User: A patch of helices and an adjoining loop form the surface this antibody Fv covers on its target, bacterial large ribosomal subunit protein uL22. How do the two meet?

Target: MESTAHLRFLRMSPRKISTVAELIRGKPVEAALNILKFTKRAAAKPVEKLIKSAVANATDKSKGQVDVDTLYVKTISVDQGPTQRRFMPRAMGRATPIKKKTAHVHVVLAEAKK

Starting antibody: VH: DVQLQESGPSLVKPSQTLSLTCSVTGDSVSSYAWSWIRKFPGNRLEYMGFVNYKGSTYYNPSLKSRISITRDTSKNQYYLDLNSVTTEDTATYYCANRQLDYWGQGTLVTVSA VL: DIVLTQSPATLSVTPGNSVSLSCRASQSIFPYLHWYQQKSHESPRLLIKYEFIRASGIPSRFSGSGSGTDFTLSINSVETEDFGMYFCQQSKSRSYTFGGGTKLEIK

The two are predicted to dock like this:
């Protein structure tokens, strides 16, 4: 069985999230959560919550049949979301362009095979 | 919605087998993994075990020689048998799904001579 | 077995005030910690699953947090209907265990 969870419109660049996602791809859920717990990067917390939500979805979808200790991160993908363009005011009526990137994060958990 | 109802005797003598039934409505007993939990006097909760959709079981090691959890899909019920009871088995017994988000109302079972 | 220790055993509070209930585990169980409410003559009611996820129908004044071995249930602006027993439960192992409970009572 497989379960999914999605985090859409995260106000963070996809690259920052992807570096955290690489640490946990393919890992058992408990190992992934331990990695995220001790990772001192801004993306660790949103991804941690996403994994927890996917675990909850797995138990709900299976109606309690799944043993949570058999779950692993089968896929985690980070897609680019809308980029917001803003301007920072400067002297003499000028403005500096700035970009506010967003991302979508998708995770699939699956039961480990022997 | 899933609903659970415990039934069985309220009084059992020491050394006998405590037998309880959980009747499931609103879904098939084969759709969930199902649990038994008990609450002792003094508010201590103990998880007893579960049965899954294949009929495989898990039992709390403290009970494993005395406990049996079974099901009957044709009656949409699952069961608890606890052998060789003592007064220390006096508790309120609950049926619940394995996720513990659906519970029966509980049934008090007293073990007394 | 994974031992869950709840504190305090009893917590007296005036309605409208906020409270925090503690649950400590004998080993790391993050995030497999759940919270239940049980009122007199009722079955346990799931409040919070997986440390922070509110169960369906649970008011937003209930929230959960924690790390590793230390977990907290917070009730913002306690209402009279909130008085009763609160239990934590771990599901890291198939041998689920419960905390000893905290009684929330009117001051």

Expert: The light chain lies mainly against the helices, and the heavy chain meets the loop around target K63 to Q65. Numbering is sequential along each chain. The structures are computer models, and all binding effects are predicted from them rather than measured. Each variant is compared with the template, the best design so far.

User: My colleague thinks heavy S to G at position 30 weakens binding. Is that so?

Expert: Yes, predicted binding is far weaker, so the template stays. Heavy S30 only grazes target Q65, yet with glycine the antibody has no reliable placement. So faint a contact does not explain the loss; glycine may make CDR-H1 too flexible.

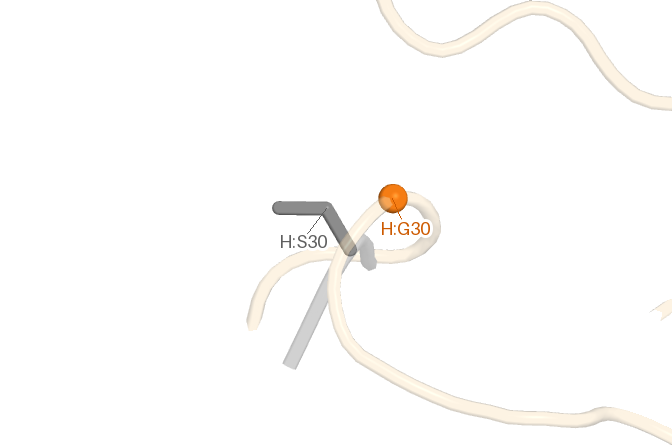
Heavy S to G at position 30, with the old side chain gray and the new orange; target residues, blue in close-ups, are too distant to appear. Only one of the repeated predictions is pictured each time, with dashes for its possible hydrogen bonds; only those that persist from model to model count as bonds in the text.

User: With light K to Y at position 49, does the antibody hold on more firmly?

Expert: No, far less firmly in the prediction, and lysine stays. Light K49, a framework residue, forms a salt bridge with target D60. Tyrosine cannot supply that positive charge, which may be why the modelled binding position becomes uncertain.

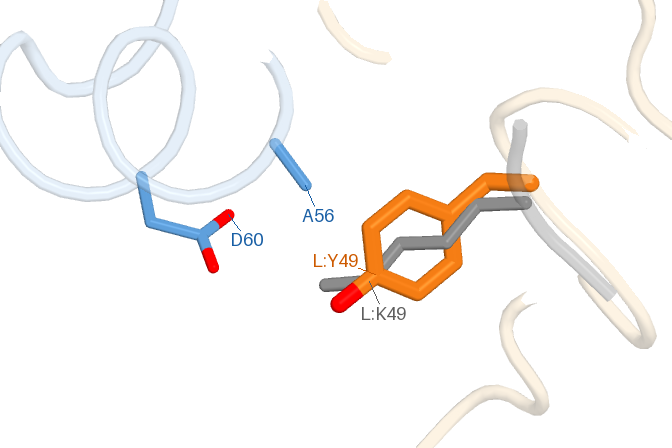
Light K to Y at position 49, beside target A56 and D60.

User: Does heavy Y to N at position 53 leave binding unchanged?

Expert: No, predicted binding goes up, and this variant becomes the template. Both residues rest against target Q65 and hydrogen-bond to it through the CDR-H2 backbone. Elsewhere, light R94 gains a salt bridge with target D67, so the smaller side chain may let the antibody settle more favorably.

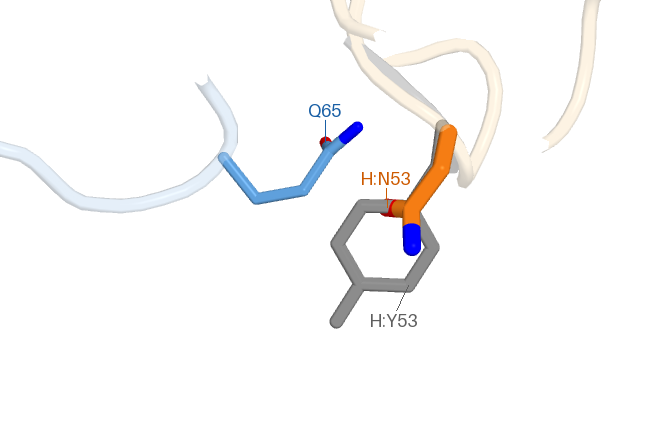
Heavy Y to N at position 53, beside target Q65.

User: Does heavy R to L at position 98 reduce binding?

Expert: Yes, the predicted loss is large, and arginine stays. Heavy R98 in CDR-H3 lies against target G64, hydrogen-bonds to its backbone and forms a salt bridge with target D67. Leucine's side chain can make neither polar link, a likely reason the variant has no dependable bound arrangement.

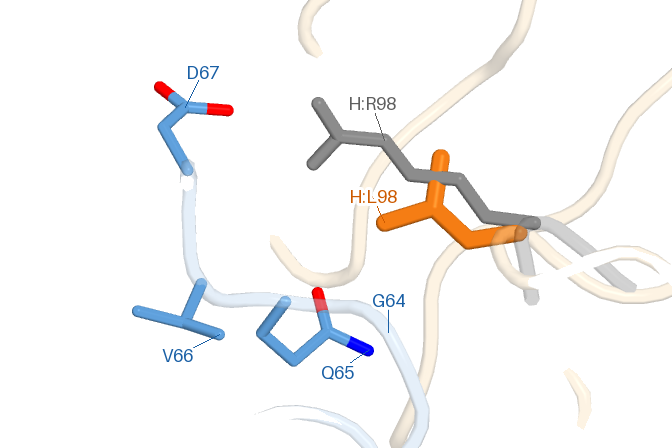
Heavy R to L at position 98, overlaid on the earlier design's pose, with target G64, Q65, V66 and D67.

User: Is my colleague right that light P to Y at position 31 gives poorer binding?

Expert: No, predicted binding is comparable, and the template stays. Proline in CDR-L1 touches target L33 and K52, and tyrosine also reaches V55. Light F30 trades target K52 for E30 and N34, while light Y50 leaves target V55 and light R94 loses its salt bridge. The gains and losses may cancel.

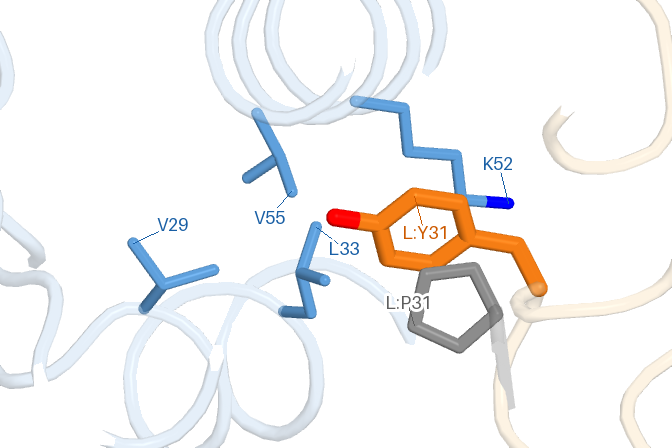
Light P to Y at position 31, among target V29, L33, K52 and V55.

User: Does light P to F at position 31 give a firmer hold?

Expert: Yes, the predicted hold is far firmer, and this is the new template. Phenylalanine keeps proline's contacts with target L33 and K52 and adds V55. Light F30 shifts as in the tyrosine variant, light Y50 moves from target V55 to T59, and light R94 keeps its salt bridge. Since tyrosine reaches the same residues without benefit, this largely nonpolar patch may prefer a ring with no hydroxyl to accommodate.

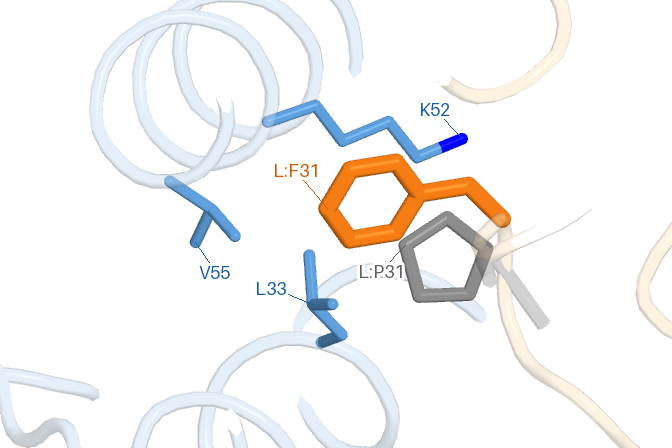
Light P to F at position 31, among target L33, K52 and V55.

User: Is binding unchanged by heavy Y to F at position 32?

Expert: Yes, it is predicted to be about the same, so tyrosine stays. Either ring in CDR-H1 lies against target K63, and the hydrogen bond to target Q65 comes from the backbone. The hydroxyl appears dispensable.

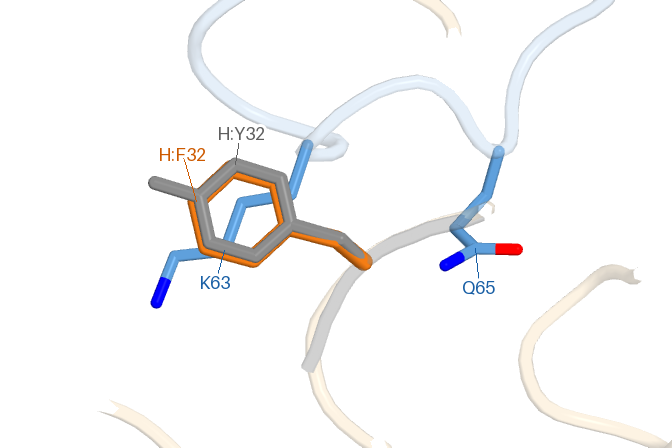
Heavy Y to F at position 32, beside target K63 and Q65.

User: Does heavy Y to L at position 32 weaken binding?

Expert: Yes, predicted binding falls sharply, and the template stays. Leucine still touches target K63 but loses the backbone hydrogen bond to Q65. Heavy S31 and A33 also lose their hydrogen bonds to the target loop, and heavy R98 its packing against target G64. A new bond from heavy Q99 to target T59 does not compensate. A flat ring may keep the neighboring backbone aligned.

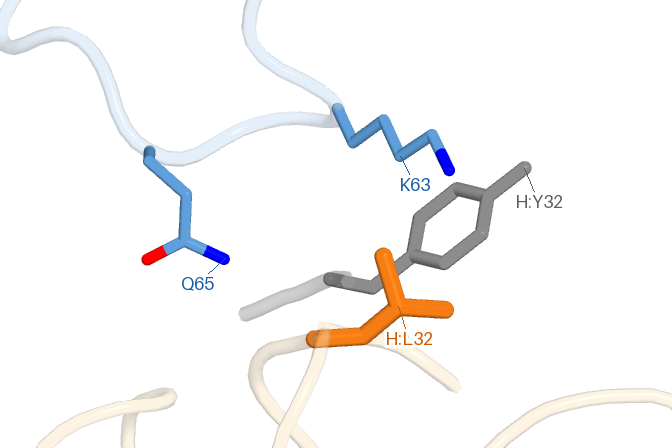
Heavy Y to L at position 32, beside target K63 and Q65.

User: My colleague expects poorer binding from light Y to H at position 50. Do the predictions agree?

Expert: No, computed binding is comparable, and tyrosine stays. Histidine in CDR-L2 still covers target A56 and T59, though without tyrosine's hydrogen bond to T59, and light Y32 gains contact with target V55. That hydrogen bond seems inessential.

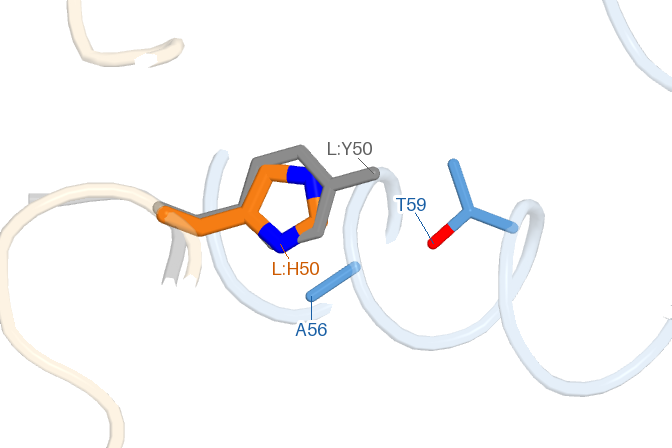
Light Y to H at position 50, beside target A56 and T59.

User: With heavy Y to H at position 32, is the grip tighter?

Expert: No, the modelled grip is about as tight as before, so the template stays. Histidine preserves the contact with target K63 and the backbone bond to Q65. Heavy S31 loses its bond to target Q65, while heavy A33 reaches target G64 and heavy Q99 bonds to the backbone of target T59. Again, a flat ring seems sufficient.

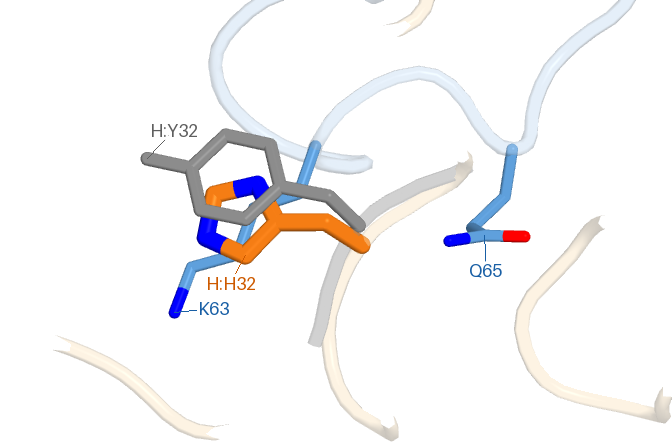
Heavy Y to H at position 32, beside target K63 and Q65.

User: Does heavy D to G at position 27 leave binding as it is?

Expert: Yes, predicted binding is essentially unchanged, and aspartate stays. Heavy D27 in CDR-H1 forms a salt bridge with target K63, whereas glycine makes no lasting contact. The bridge may contribute little because water competes for both charges.

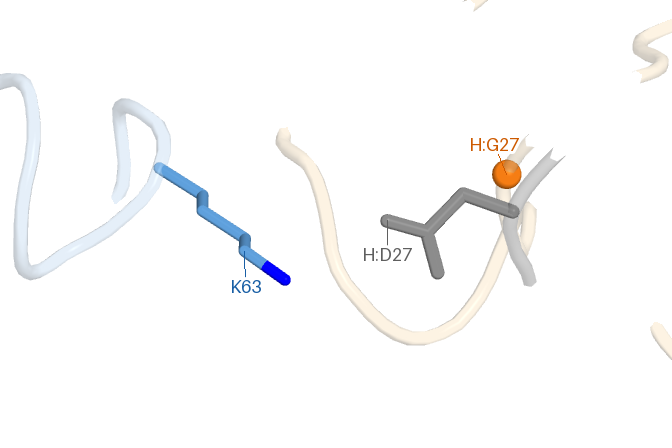
Heavy D to G at position 27, near target K63.

User: Does heavy D to E at position 27 lower binding?

Expert: No, binding holds in the prediction, and the template stays. The longer glutamate keeps the salt bridge with target K63, consistent with a tolerant position.

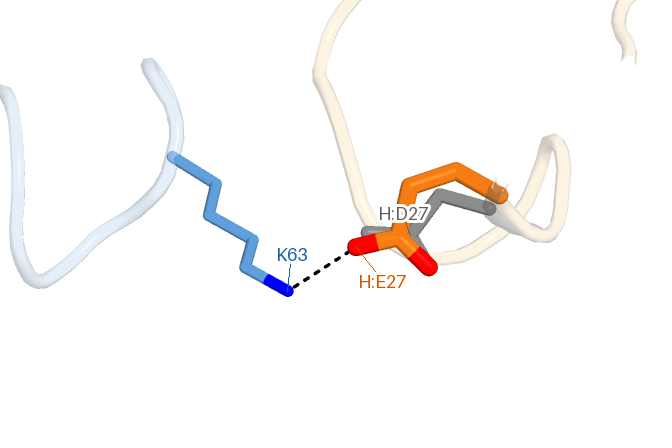
Heavy D to E at position 27, near target K63.

User: Is binding poorer with light Y to V at position 50, as my colleague suspects?

Expert: Yes, predicted binding is weaker, so tyrosine stays. Valine touches target A56 but loses both the packing and the hydrogen bond with T59. Its short side chain, branched next to the backbone, may fit this helix face poorly.

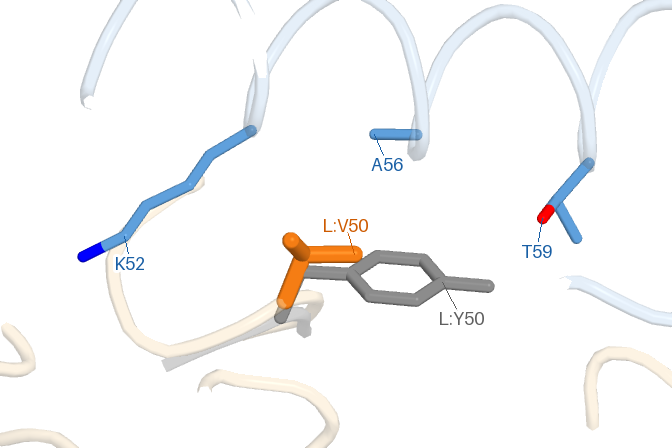
Light Y to V at position 50, with target K52, A56 and T59.

User: Given heavy N to Y at position 52, does the antibody hold on more firmly?

Expert: Yes, more firmly by prediction, and this variant becomes the template. Asparagine in CDR-H2 only brushes target Q65, while tyrosine lies against target D67 and hydrogen-bonds to it. Heavy A33 also gains contact with target G64. The longer side chain probably helps by spanning a gap to the acidic residue.

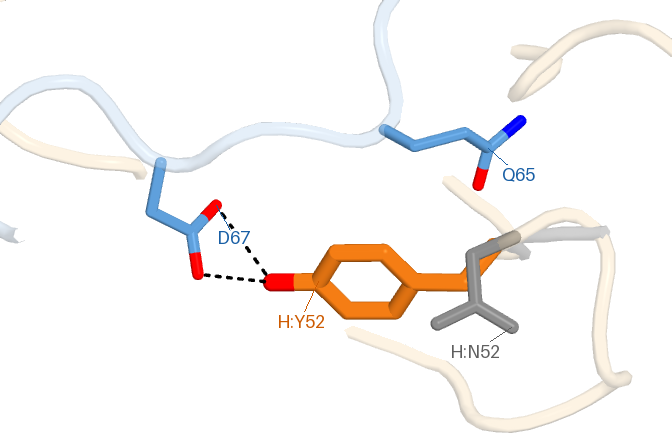
Heavy N to Y at position 52, beside target Q65 and D67.

User: Does binding stay the same with light F to W at position 30?

Expert: Yes, computed binding is much the same, and phenylalanine stays. In this template, light F30 in CDR-L1 touches target E30, and tryptophan extends to target L33 and N34 as well. The wider contact brings no evident benefit.

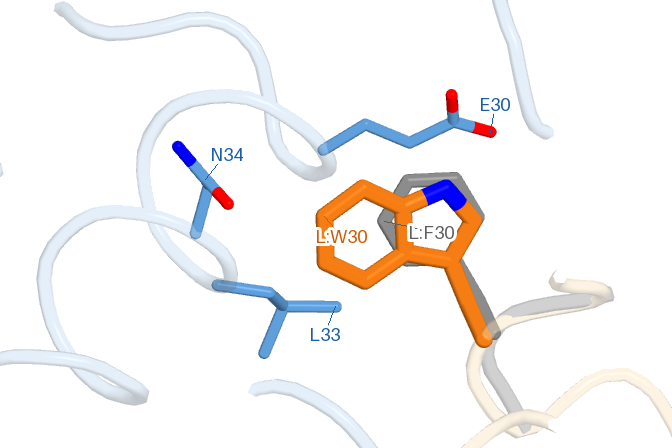
Light F to W at position 30, beside target E30, L33 and N34.

User: Does light Y to L at position 50 reduce binding?

Expert: No, predicted binding holds, and the template stays. Like valine, leucine keeps target A56 and loses T59, so that loss alone cannot explain valine's result. Leucine's shape may fit better, though the templates also differ.

Other shifts may balance out. Heavy Y52, light Y32 and light R94 gain packing against target Q65, V55 and D67, respectively, and heavy D101 is no longer near the like-charged target D60. Meanwhile, light Y32 loses a hydrogen bond to target E30, and light E51 its salt bridge with target K52.

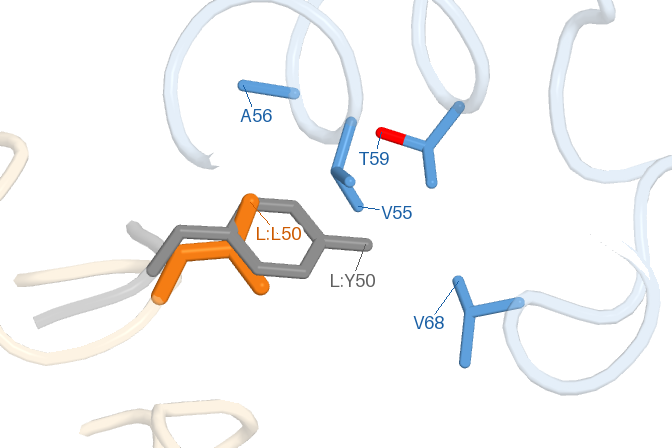
Light Y to L at position 50, with target V55, A56, T59 and V68.

User: My colleague thinks heavy Y to L at position 32 weakens the present template's binding. Is that so?

Expert: Yes, predicted binding drops, though less steeply than on the earlier template, and tyrosine stays. Leucine again keeps target K63 but loses the backbone bond to Q65. Heavy R98 and Q99 lose packing against target G64 and K63, respectively. Heavy Q99 gains a hydrogen bond to target D60 and heavy D101 no longer sits near that charge, but this apparently cannot make up for the ring.

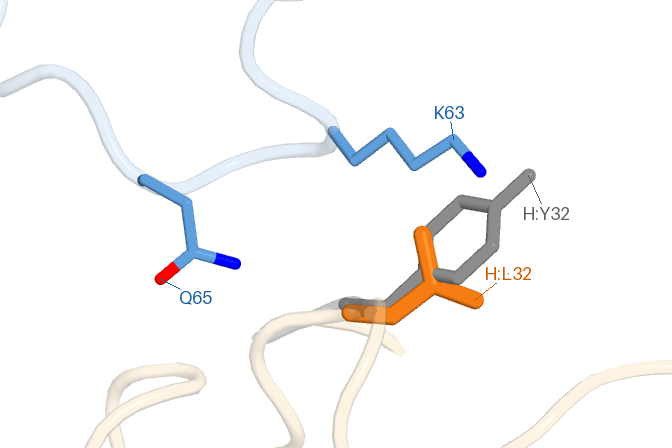
Heavy Y to L at position 32, with target K63 and Q65.

User: Does light F to Y at position 30 tighten the hold?

Expert: No, the expected hold is about as firm as before, so phenylalanine stays. Tyrosine keeps the contact with target E30 and adds a hydrogen bond to target N34, which may merely replace one to water.

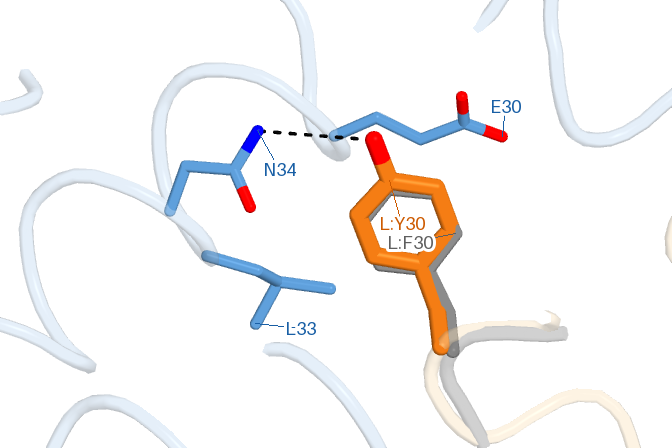
Light F to Y at position 30, beside target E30, L33 and N34.

User: Which design comes out best overall?

Expert: It carries three replacements: heavy Y to N at position 53, light P to F at position 31 and heavy N to Y at position 52. It is predicted to bind far better than the start, with a confidently modelled interface.

Final antibody: VH: DVQLQESGPSLVKPSQTLSLTCSVTGDSVSSYAWSWIRKFPGNRLEYMGFVYNKGSTYYNPSLKSRISITRDTSKNQYYLDLNSVTTEDTATYYCANRQLDYWGQGTLVTVSA VL: DIVLTQSPATLSVTPGNSVSLSCRASQSIFFYLHWYQQKSHESPRLLIKYEFIRASGIPSRFSGSGSGTDFTLSINSVETEDFGMYFCQQSKSRSYTFGGGTKLEIK

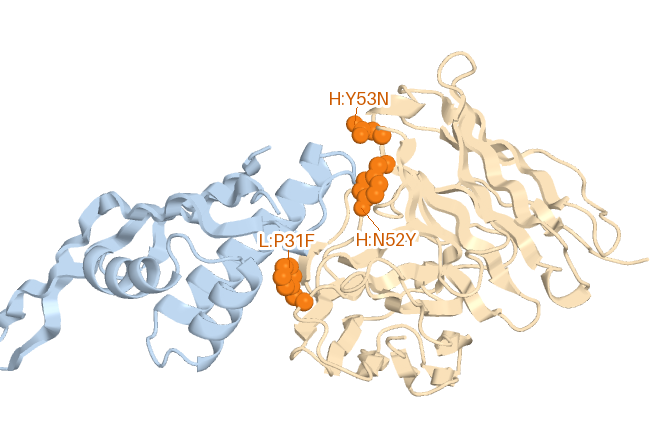
The whole final complex, with the target pale blue, the antibody pale orange and side chains that differ from the start as orange spheres.

User: What does this target want from a binder?

Expert: On the helices, the predictions favor a nonpolar ring at light position 31, against target L33, K52 and V55, and a positive charge at light 49, facing target D60. Along the loop, they favor arginine at heavy 98 and tyrosine at heavy 52, both engaging target D67, with the smaller asparagine at heavy 53 and a flat ring at heavy 32 against target K63.

There is latitude at heavy 27, among aromatic residues at light 30, and among tyrosine, histidine and leucine at light 50. The predictions argue against glycine at heavy 30, leucine at heavy 32 or 98, tyrosine at light 49 and valine at light 50.